The target was the bacterial bis(5'-nucleosyl)-tetraphosphatase (symmetrical).

Target sequence: MATYLIGDVHGCYDELIALLHQVEFTPGSDTLWLTGDLVARGPGSLEVLRYVKSLGDCVRLVLGNHDLHLLAVFAGISRNKPKDRLTPLLEAPDADELLNWLRRQPLLQVDEEKKLVMAHAGITPQWDLQTAKDWRARC

Starting nanobody, numbered sequentially along the chain: QVQLQESGGGLVQAGGSLRLSCAASGNIENFFLTGWYRQAPGKEREFVAGIVLGHPYYADSVKGRFTISRDNAKNTVYLQMNSLKPEDTAVYYCAAEDLDSYKIYWGQGTQVTVSS

Structure prediction before any mutation:
């Protein structure tokens, strides 16, 4: 039973699925770690979020800069940039469900058994270790 | 049930500085967004600055002049306003959006007046 680590998906749904098929990723048996930046730039941000959410406990993710930008656009405090290709996601009938699920995902993942800590690079400039552990405990 | 209380508003000359504070009755780490909006007479309420999951965001009109920060131990969000202009004159509202719901809580507002 394998653990796979994938970074910077950036809305590239077809490429994600092809990679997981190539490595024979098996939901329920294998674990997928995603280092953030699931959305933006690529054409399939909606499909990526739908897929990753459907994996449930098989996936562990942290939020990246583009995921946070999407959440800021959703909150009405940042401008949607056409180059990010987020409009199909923002206008989807399940957008609220997907984005409220996404905003609950942590900025930090800890696996104490494997002694692993995962955070997206450059994401935690105002966090200390105690704040990071408090976020994890609530998730 | 979350209560937000602004303070630090007042009258200041153009080019001056003010620091606004927003004290929250709950743990501010439970909020998805905490931040500041403002409303000038006859205008719609507009976003000024906010913290989303620990990361600051600014409206274009205030970038480089305003700094948002928070003190988790005091459950307080601050807005440092430098190089103030008459166009910054408004009622400033603290806002917080709960992480678990869509509910947005608002303070009662504090007046900032920048004289030329």
């Amino acid at each position: 039973m394998a653990t796979y680590l994938i970074g910077d998906v950036h809305g590239c749904y077809d490429e994600l699925i092809a990679l997981l098929h190539q490595v024979e990723f098996t939901p329920g048996s294998d674990t997928l770690w995603l280092t953030g930046d699931l959305v933006a730039r690529g054409p399939g941000s909606l499909e990526v979020l739908r897929y990753v959410k459907s994996l449930g406990d098989c996936v562990r993710l942290v939020l990246g800069n583009h995921d946070l930008h999407l959440l800021a656009v959703f909150a009405g405090i940042s401008r949607n940039k056409p180059k990010d290709r987020l409009t199909p996601l923002l206008e989807a009938p399940d957008a609220d469900e997907l984005l409220n699920w996404l905003r609950r995902q942590p900025l930090l993942q800890v696996d104490e058994e494997k002694k692993l800590v995962m955070a997206h690079a450059g994401i935690t400039p105002q966090w200390d270790l105690q704040t990071a552990k408090d976020w994890r405990a609530r998730c | 049930q979350v209560q937000l209380q602004e303070s630090g508003g007042g009258l200041v000359q153009a080019g001056g500085s003010l620091r606004l504070s927003c004290a929250a009755s709950g743990n501010i780490e439970n909020f998805f967004l905490t931040g500041w909006y403002r409303q000038a007479p006859g205008k719609e309420r507009e976003f000024v600055a906010g913290i989303v999951l620990g990361h600051p965001y600014y409206a274009d009109s205030v970038k480089g002049r305003f700094t948002i920060s928070r003190d988790n131990a005091k459950n307080t969000v601050y807005l440092q306003m430098n190089s103030l202009k008459p166009e910054d004159t408004a009622v400033y509202y603290c806002a917080a959006e709960d992480l678990d719901s869509y509910k947005i809580y608002w303070g009662q507002g504090t007046q900032v007046t920048v004289s030329s």

All structures and binding outcomes described here were predicted by computation, and none was measured.

The first variant carried Phe32→Trp in the binder's CDR1, where phenylalanine packed against the helical target residues Leu71, Ala75 and Arg103. Its predicted affinity fell far behind that of the starting design, which remained the incumbent. No reliable binding pose emerged, possibly because the larger indole ring did not fit among these side chains.

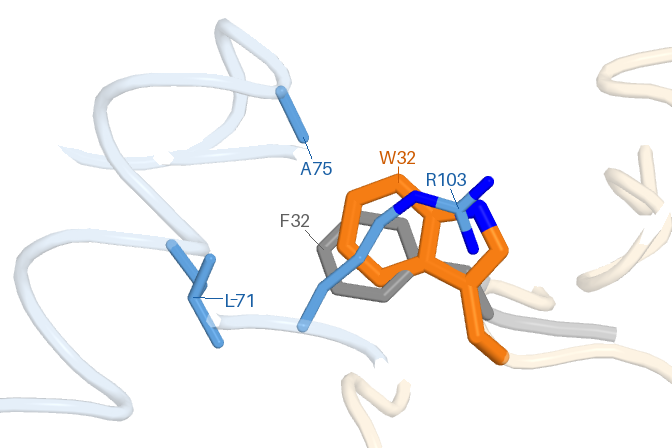
Phe32→Trp beside target Leu71, Ala75 and Arg103, with the old side chain in gray, the new one in orange and target residues in blue. Throughout, dashed lines are the polar contacts of just the one model drawn; only those that persist from model to model count as bonds in the text.

Phe32→Ile + Tyr57→Leu replaced both that ring and a CDR2 tyrosine resting on target Ala72 and Ile77. With this pair, engagement was predicted to be severely impaired, and the binder could not be placed with confidence. Aliphatic side chains may have been poor substitutes for flat rings, although the two effects could not be separated.

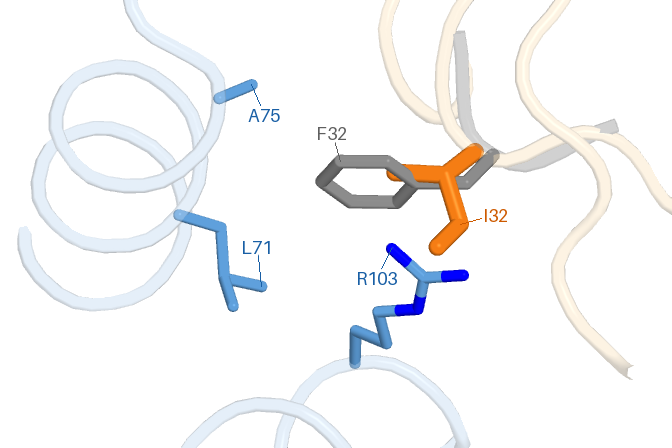
Phe32→Ile, overlaid on the earlier pose, with target Leu71, Ala75 and Arg103.

Phe32→Thr put a small polar residue in place of the ring that touched target Leu71, Ala75 and Arg103. The variant was judged a probably much weaker binder, with no dependable pose. Threonine presumably offered too little nonpolar surface to cover the same patch.

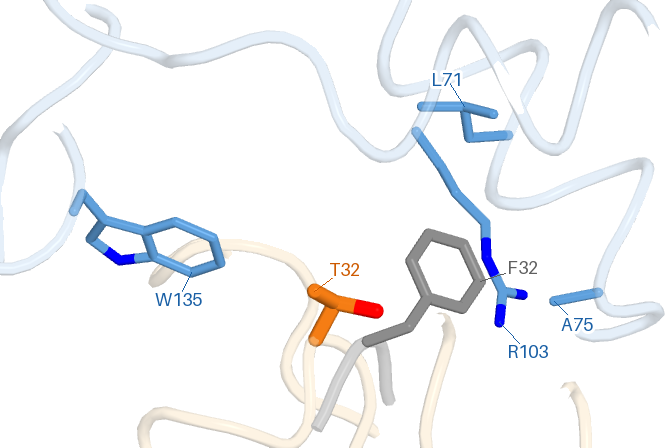
Phe32→Thr, overlaid on the earlier pose, with target Leu71, Ala75, Arg103 and Trp135.

Tyr57→Trp + Leu99→Gln altered the contact with target Ala72 and Ile77 together with a CDR3 leucine, which packed on target Arg103 and formed a backbone hydrogen bond to it. The pair appeared highly detrimental to predicted binding and left the pose uncertain. Extra bulk at position 57 or lost nonpolar packing at position 99 could have been responsible.

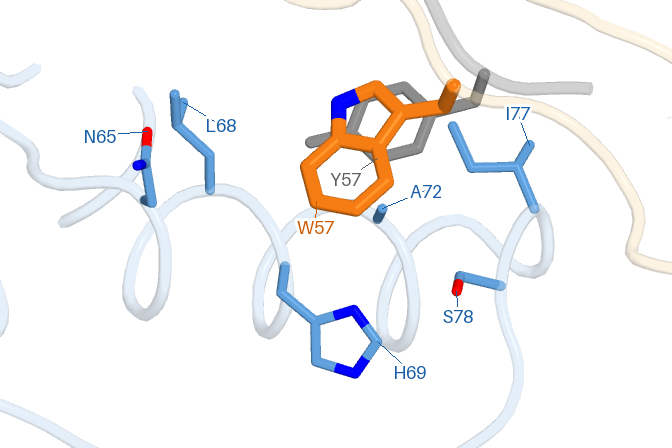
Tyr57→Trp among target residues including Leu68, Ala72 and Ile77.

Leu53→Trp + Glu97→Val changed a CDR2 residue lying against target Leu68 and the CDR3 glutamate that formed a salt bridge with target Arg103. The modelled complex was held far less tightly than the incumbent's and had no trustworthy arrangement. Valine could not supply the charge pairing, and tryptophan may have crowded its neighbours, but neither effect was isolated.

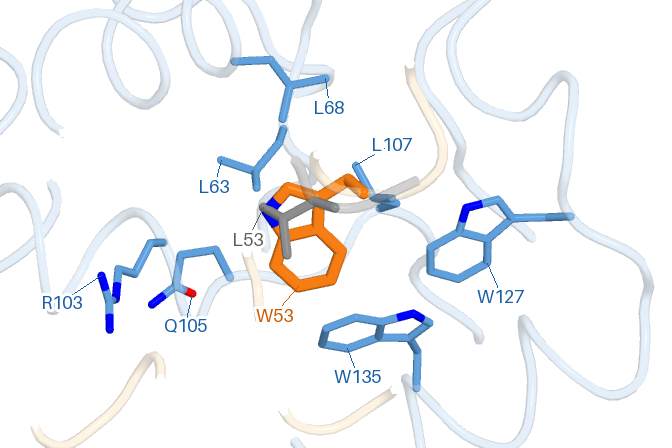
Leu53→Trp, overlaid on the earlier pose, near target Leu63, Leu68, Arg103 and Leu107.

Phe32→Tyr added only a hydroxyl to the ring seated against target Leu71, Ala75 and Arg103. Predicted affinity came out far behind the incumbent's, and no convincing pose was found. The site seemed to discriminate finely, perhaps because the hydroxyl lacked either room or a hydrogen-bonding partner.

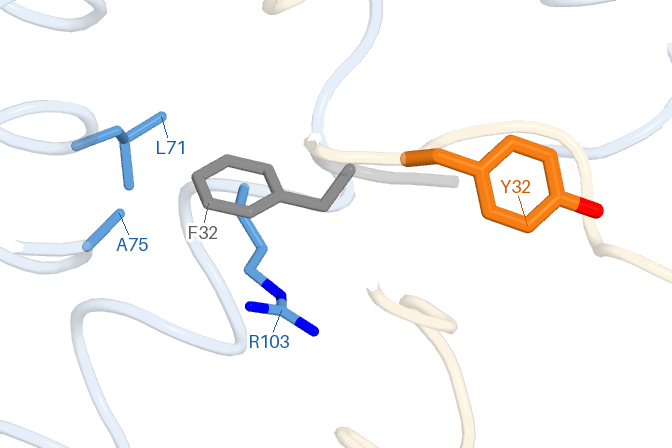
Phe32→Tyr with target Leu71, Ala75 and Arg103.

Gly54→Lys + Tyr57→His combined a change at a CDR2 glycine, which had no steady target contact, with a smaller ring at the position touching target Ala72 and Ile77. Engagement was expected to be greatly weakened, and the binder's placement became unreliable. Losing glycine might have strained the loop, while histidine might have packed less well.

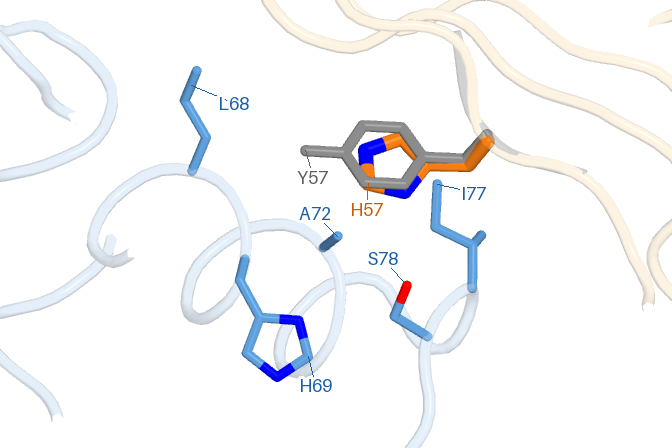
Tyr57→His from the paired variant, overlaid on the earlier pose, near target Leu68, Ala72 and Ile77.

Tyr57→His was then examined alone, changing only the ring that lay on target Ala72 and Ile77. This too was probably a much poorer binder, again without a credible pose. Histidine was thus sufficient for a large predicted loss, plausibly because its smaller, more polar ring suited these nonpolar partners badly. The effect of lysine at position 54 remained unknown.

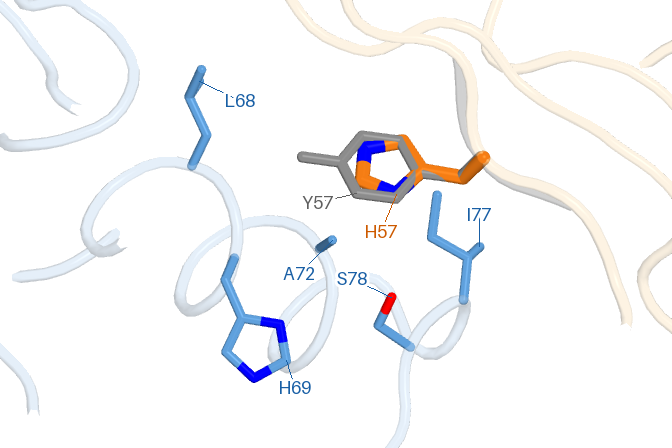
Tyr57→His alone, overlaid on the earlier pose, near target Leu68, Ala72 and Ile77.

Leu53→Ile + Asp98→Asn made conservative changes at the contact with target Leu68 and at a CDR3 residue joined to target Arg103 by a backbone hydrogen bond. The pair appeared inconsequential for predicted binding and was not carried forward. Ile53 reached target Leu63, Arg103 and Leu107 as well as Leu68, and Asn98 kept the hydrogen bond, but binder Asp100 lost its backbone bond to target Arg104. The gains and the loss may have offset each other.

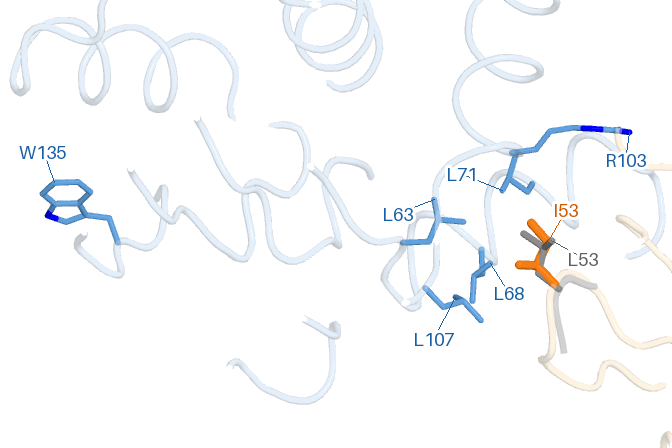
Leu53→Ile with target residues including Leu63, Leu68, Arg103 and Leu107.

Asp100→Tyr + Tyr102→Pro changed two CDR3 residues. The aspartate engaged target Arg104 through packing, a salt bridge and a backbone hydrogen bond, while the tyrosine lay against target Asn100. The complex was predicted to be tighter, and this variant became the incumbent. Tyr100 packed on Arg104 without either polar interaction, and Pro102 only grazed target Asn100 and Arg103. An aromatic ring can lie favourably along an arginine, and proline may have stiffened the loop, but the contacts did not explain the gain or assign it to either substitution.

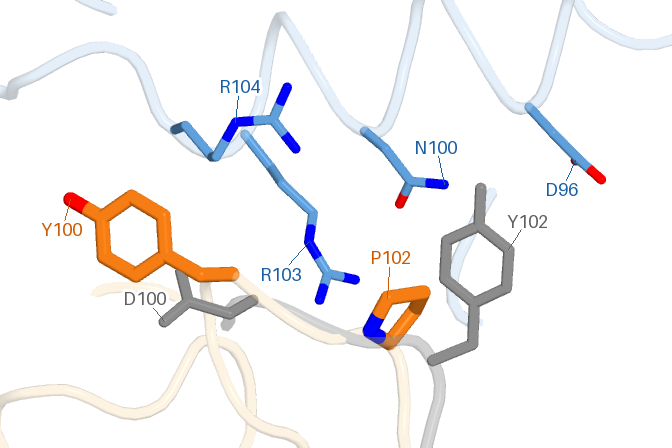
Asp100→Tyr + Tyr102→Pro with target Asp96, Asn100, Arg103 and Arg104.

On this new background, Glu97→Asp + Ile104→Trp shortened the acid paired with target Arg103 and enlarged a CDR3 residue with no steady target contact. Computed affinity came out behind the incumbent's. Asp97 kept the salt bridge, and Trp104 likewise made no steady contact. Elsewhere, binder Leu33 gained packing on target Ile77, but binder Phe32 lost target Ala75 and binder Val52 lost Ile77. Either substitution might have shifted how the binder sat on the nonpolar patch.

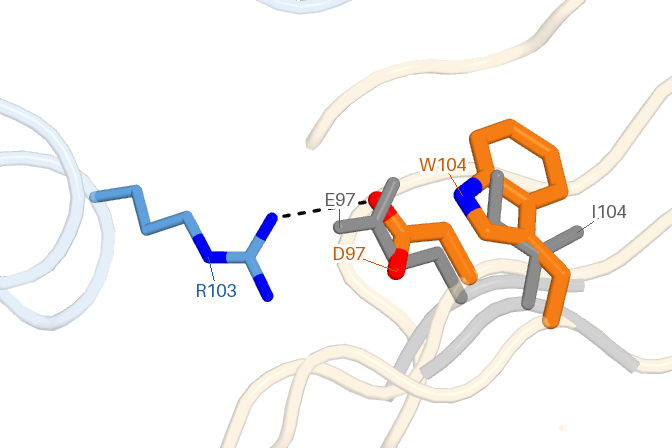
Glu97→Asp + Ile104→Trp with target Arg103.

Leu53→Gly + His55→Tyr altered two CDR2 residues that both packed on target Leu68. With these substitutions, engagement was predicted to be impaired. Tyr55 stayed on Leu68 and added a hydrogen bond to target Asn65, whereas Gly53 scarcely reached Leu68 and Leu107. Binder Val52 and Leu99 also lost their packing on target Ile77 and Arg103, respectively. The new hydrogen bond apparently did not compensate for the lost nonpolar contact.

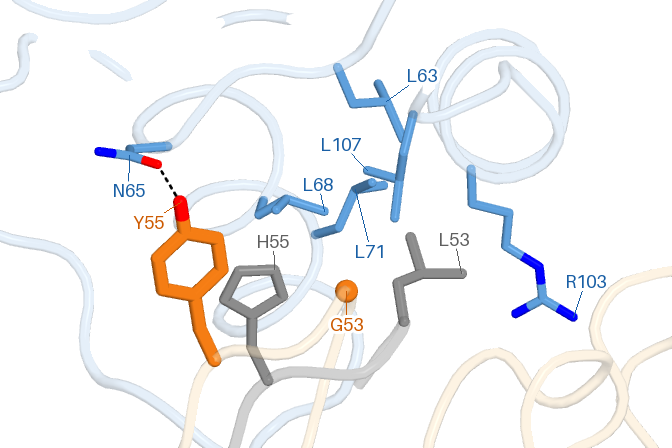
Leu53→Gly + His55→Tyr near target Leu63, Asn65, Leu68 and Leu107.

Val52→Tyr + Leu53→Ile changed adjacent CDR2 residues that rested on target Ile77 and Leu68, respectively. The variant was assessed as a probably far weaker binder and yielded no reliable pose. Because Ile53 had been tolerated in an earlier pairing, suspicion fell on Tyr52, whose long, rigid, hydroxyl-bearing side chain may not have fitted beside Ile77.

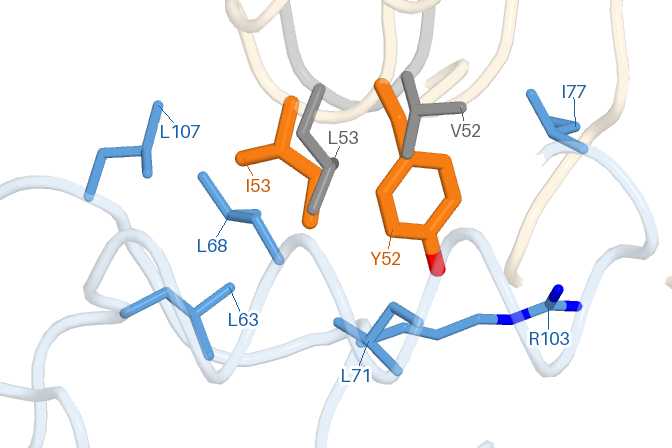
Val52→Tyr + Leu53→Ile near target Leu68, Leu71, Ile77 and Arg103.

Phe32→His offered a smaller, polar aromatic ring in place of the one contacting target Leu71, Ala75 and Arg103. It appeared strongly detrimental to modelled binding, and the pose was uncertain. Together with the tryptophan and tyrosine results, this suggested that aromaticity was not enough and that the site favoured the size and nonpolar character of phenylalanine.

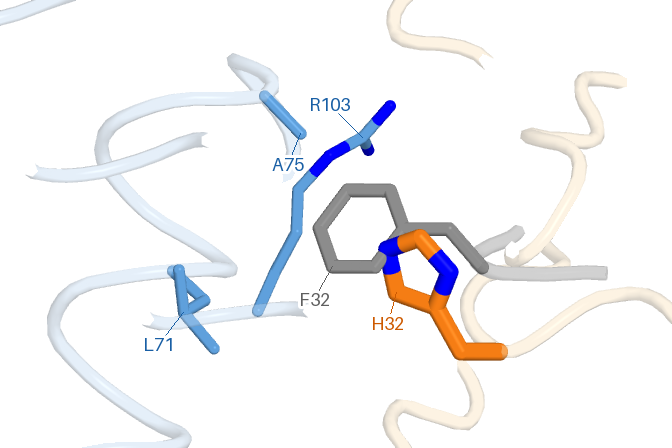
Phe32→His with target Leu71, Ala75 and Arg103.

Phe32→Tyr + Leu53→Phe joined the hydroxyl addition at the contact with target Leu71, Ala75 and Arg103 to a larger residue at the contact with target Leu68. The complex was predicted to be much looser than the incumbent's, with no well-defined arrangement. Tyr32 alone had caused a large loss in the starting design, so little could be concluded about Phe53 beyond its providing no rescue.

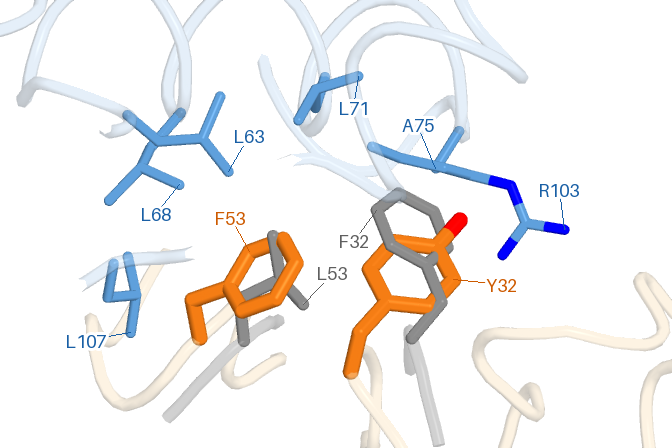
Phe32→Tyr + Leu53→Phe near target Leu68, Leu71, Ala75 and Arg103.

Tyr57→Arg exchanged the ring on target Ala72 and Ile77 for a flexible, charged side chain. Predicted affinity fell well short of the incumbent's, a large loss. Arg57 merely brushed target Asn65, Leu68, His69, Ala72 and Ser78, and binder Val52 also lost its hold on Ile77. Scattered light contacts seemed unable to replace the tyrosine's packing, and none of these neighbours offered a negative charge.

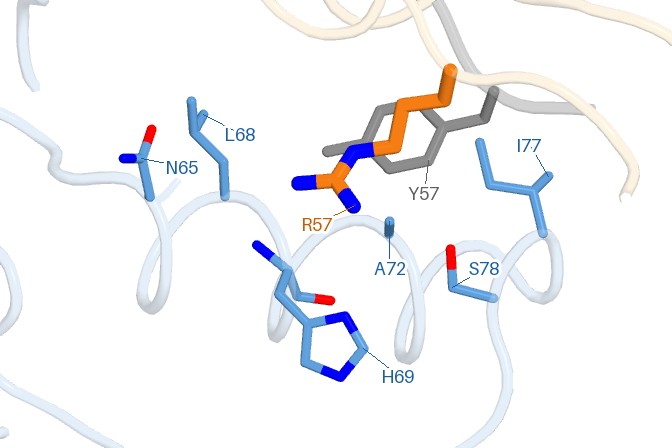
Tyr57→Arg among target Asn65, Leu68, His69, Ala72, Ile77 and Ser78.

His55→Val placed a small aliphatic residue where the CDR2 histidine packed on target Leu68. Engagement was expected to be preserved, and the incumbent was retained. Val55 made only slight contact with Leu68, suggesting that packing from this position contributed little.

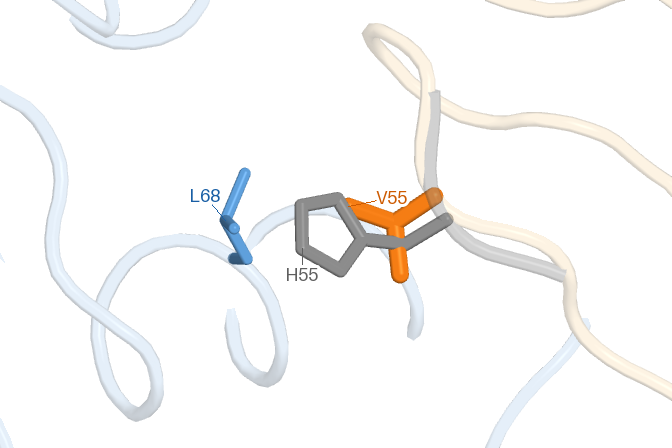
His55→Val with target Leu68.

Val52→Leu lengthened by one carbon the CDR2 side chain that touched target Ile77. The variant was judged a probably better binder and became the incumbent. Leu52 kept Ile77 and extended to target Leu71 and Ala72, while binder Leu33 gained packing on Ile77. Leucine probably filled nonpolar space that valine had left open, without the rigid bulk or hydroxyl of tyrosine.

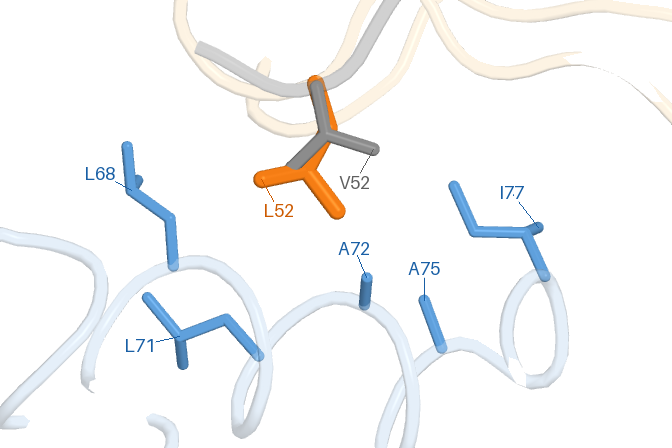
Val52→Leu with target Leu68, Leu71, Ala72, Ala75 and Ile77.

The best design overall therefore carried Val52→Leu + Asp100→Tyr + Tyr102→Pro. It was predicted to bind far better than the starting nanobody, and its interface was modelled with confidence.

Final sequence: QVQLQESGGGLVQAGGSLRLSCAASGNIENFFLTGWYRQAPGKEREFVAGILLGHPYYADSVKGRFTISRDNAKNTVYLQMNSLKPEDTAVYYCAAEDLYSPKIYWGQGTQVTVSS

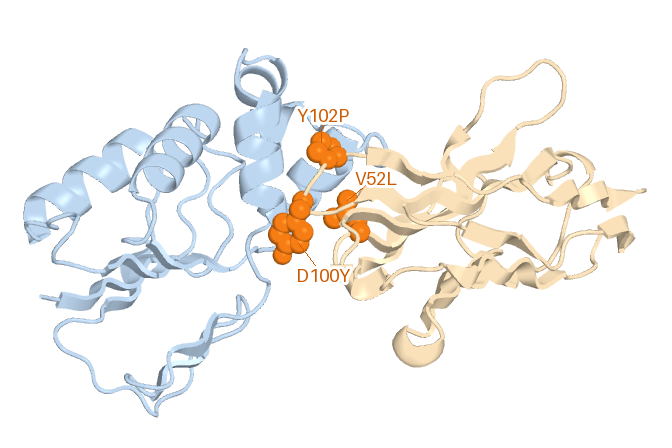
The final complex, with the target in pale blue, the binder in pale orange and side chains that differ from the start as orange spheres.

Taken together, the predictions favoured a binder that closely covered the nonpolar surface formed by the target's helical Leu68, Leu71, Ala72 and Ala75 and its loop residue Ile77. Binder Phe32 and Tyr57 were the most clearly constrained positions, since every variant that altered either lost heavily. Leucine was preferred at position 52, where it joined binder Leu33, Tyr57 and the framework residue Phe47 around Ile77. Position 53 seemed suited to a medium-sized aliphatic side chain against Leu68, whereas position 55 accepted either histidine or valine.

Along target Arg103 and Arg104, the favoured CDR3 kept the salt bridge from Glu97 and the backbone hydrogen bonds from Asp98 and Leu99 to Arg103, with Leu99 packing on both arginines, although none of these binder residues was varied alone. A salt bridge to Arg104 was dispensable when Tyr100 and Pro102 were introduced together. The predictions argued against larger, smaller or more polar residues at binder position 32, against histidine or arginine at 57 and, less certainly, against tyrosine at 52 and glycine at 53. On this surface, well-fitted nonpolar packing appeared to matter more than added bulk or an extra polar contact.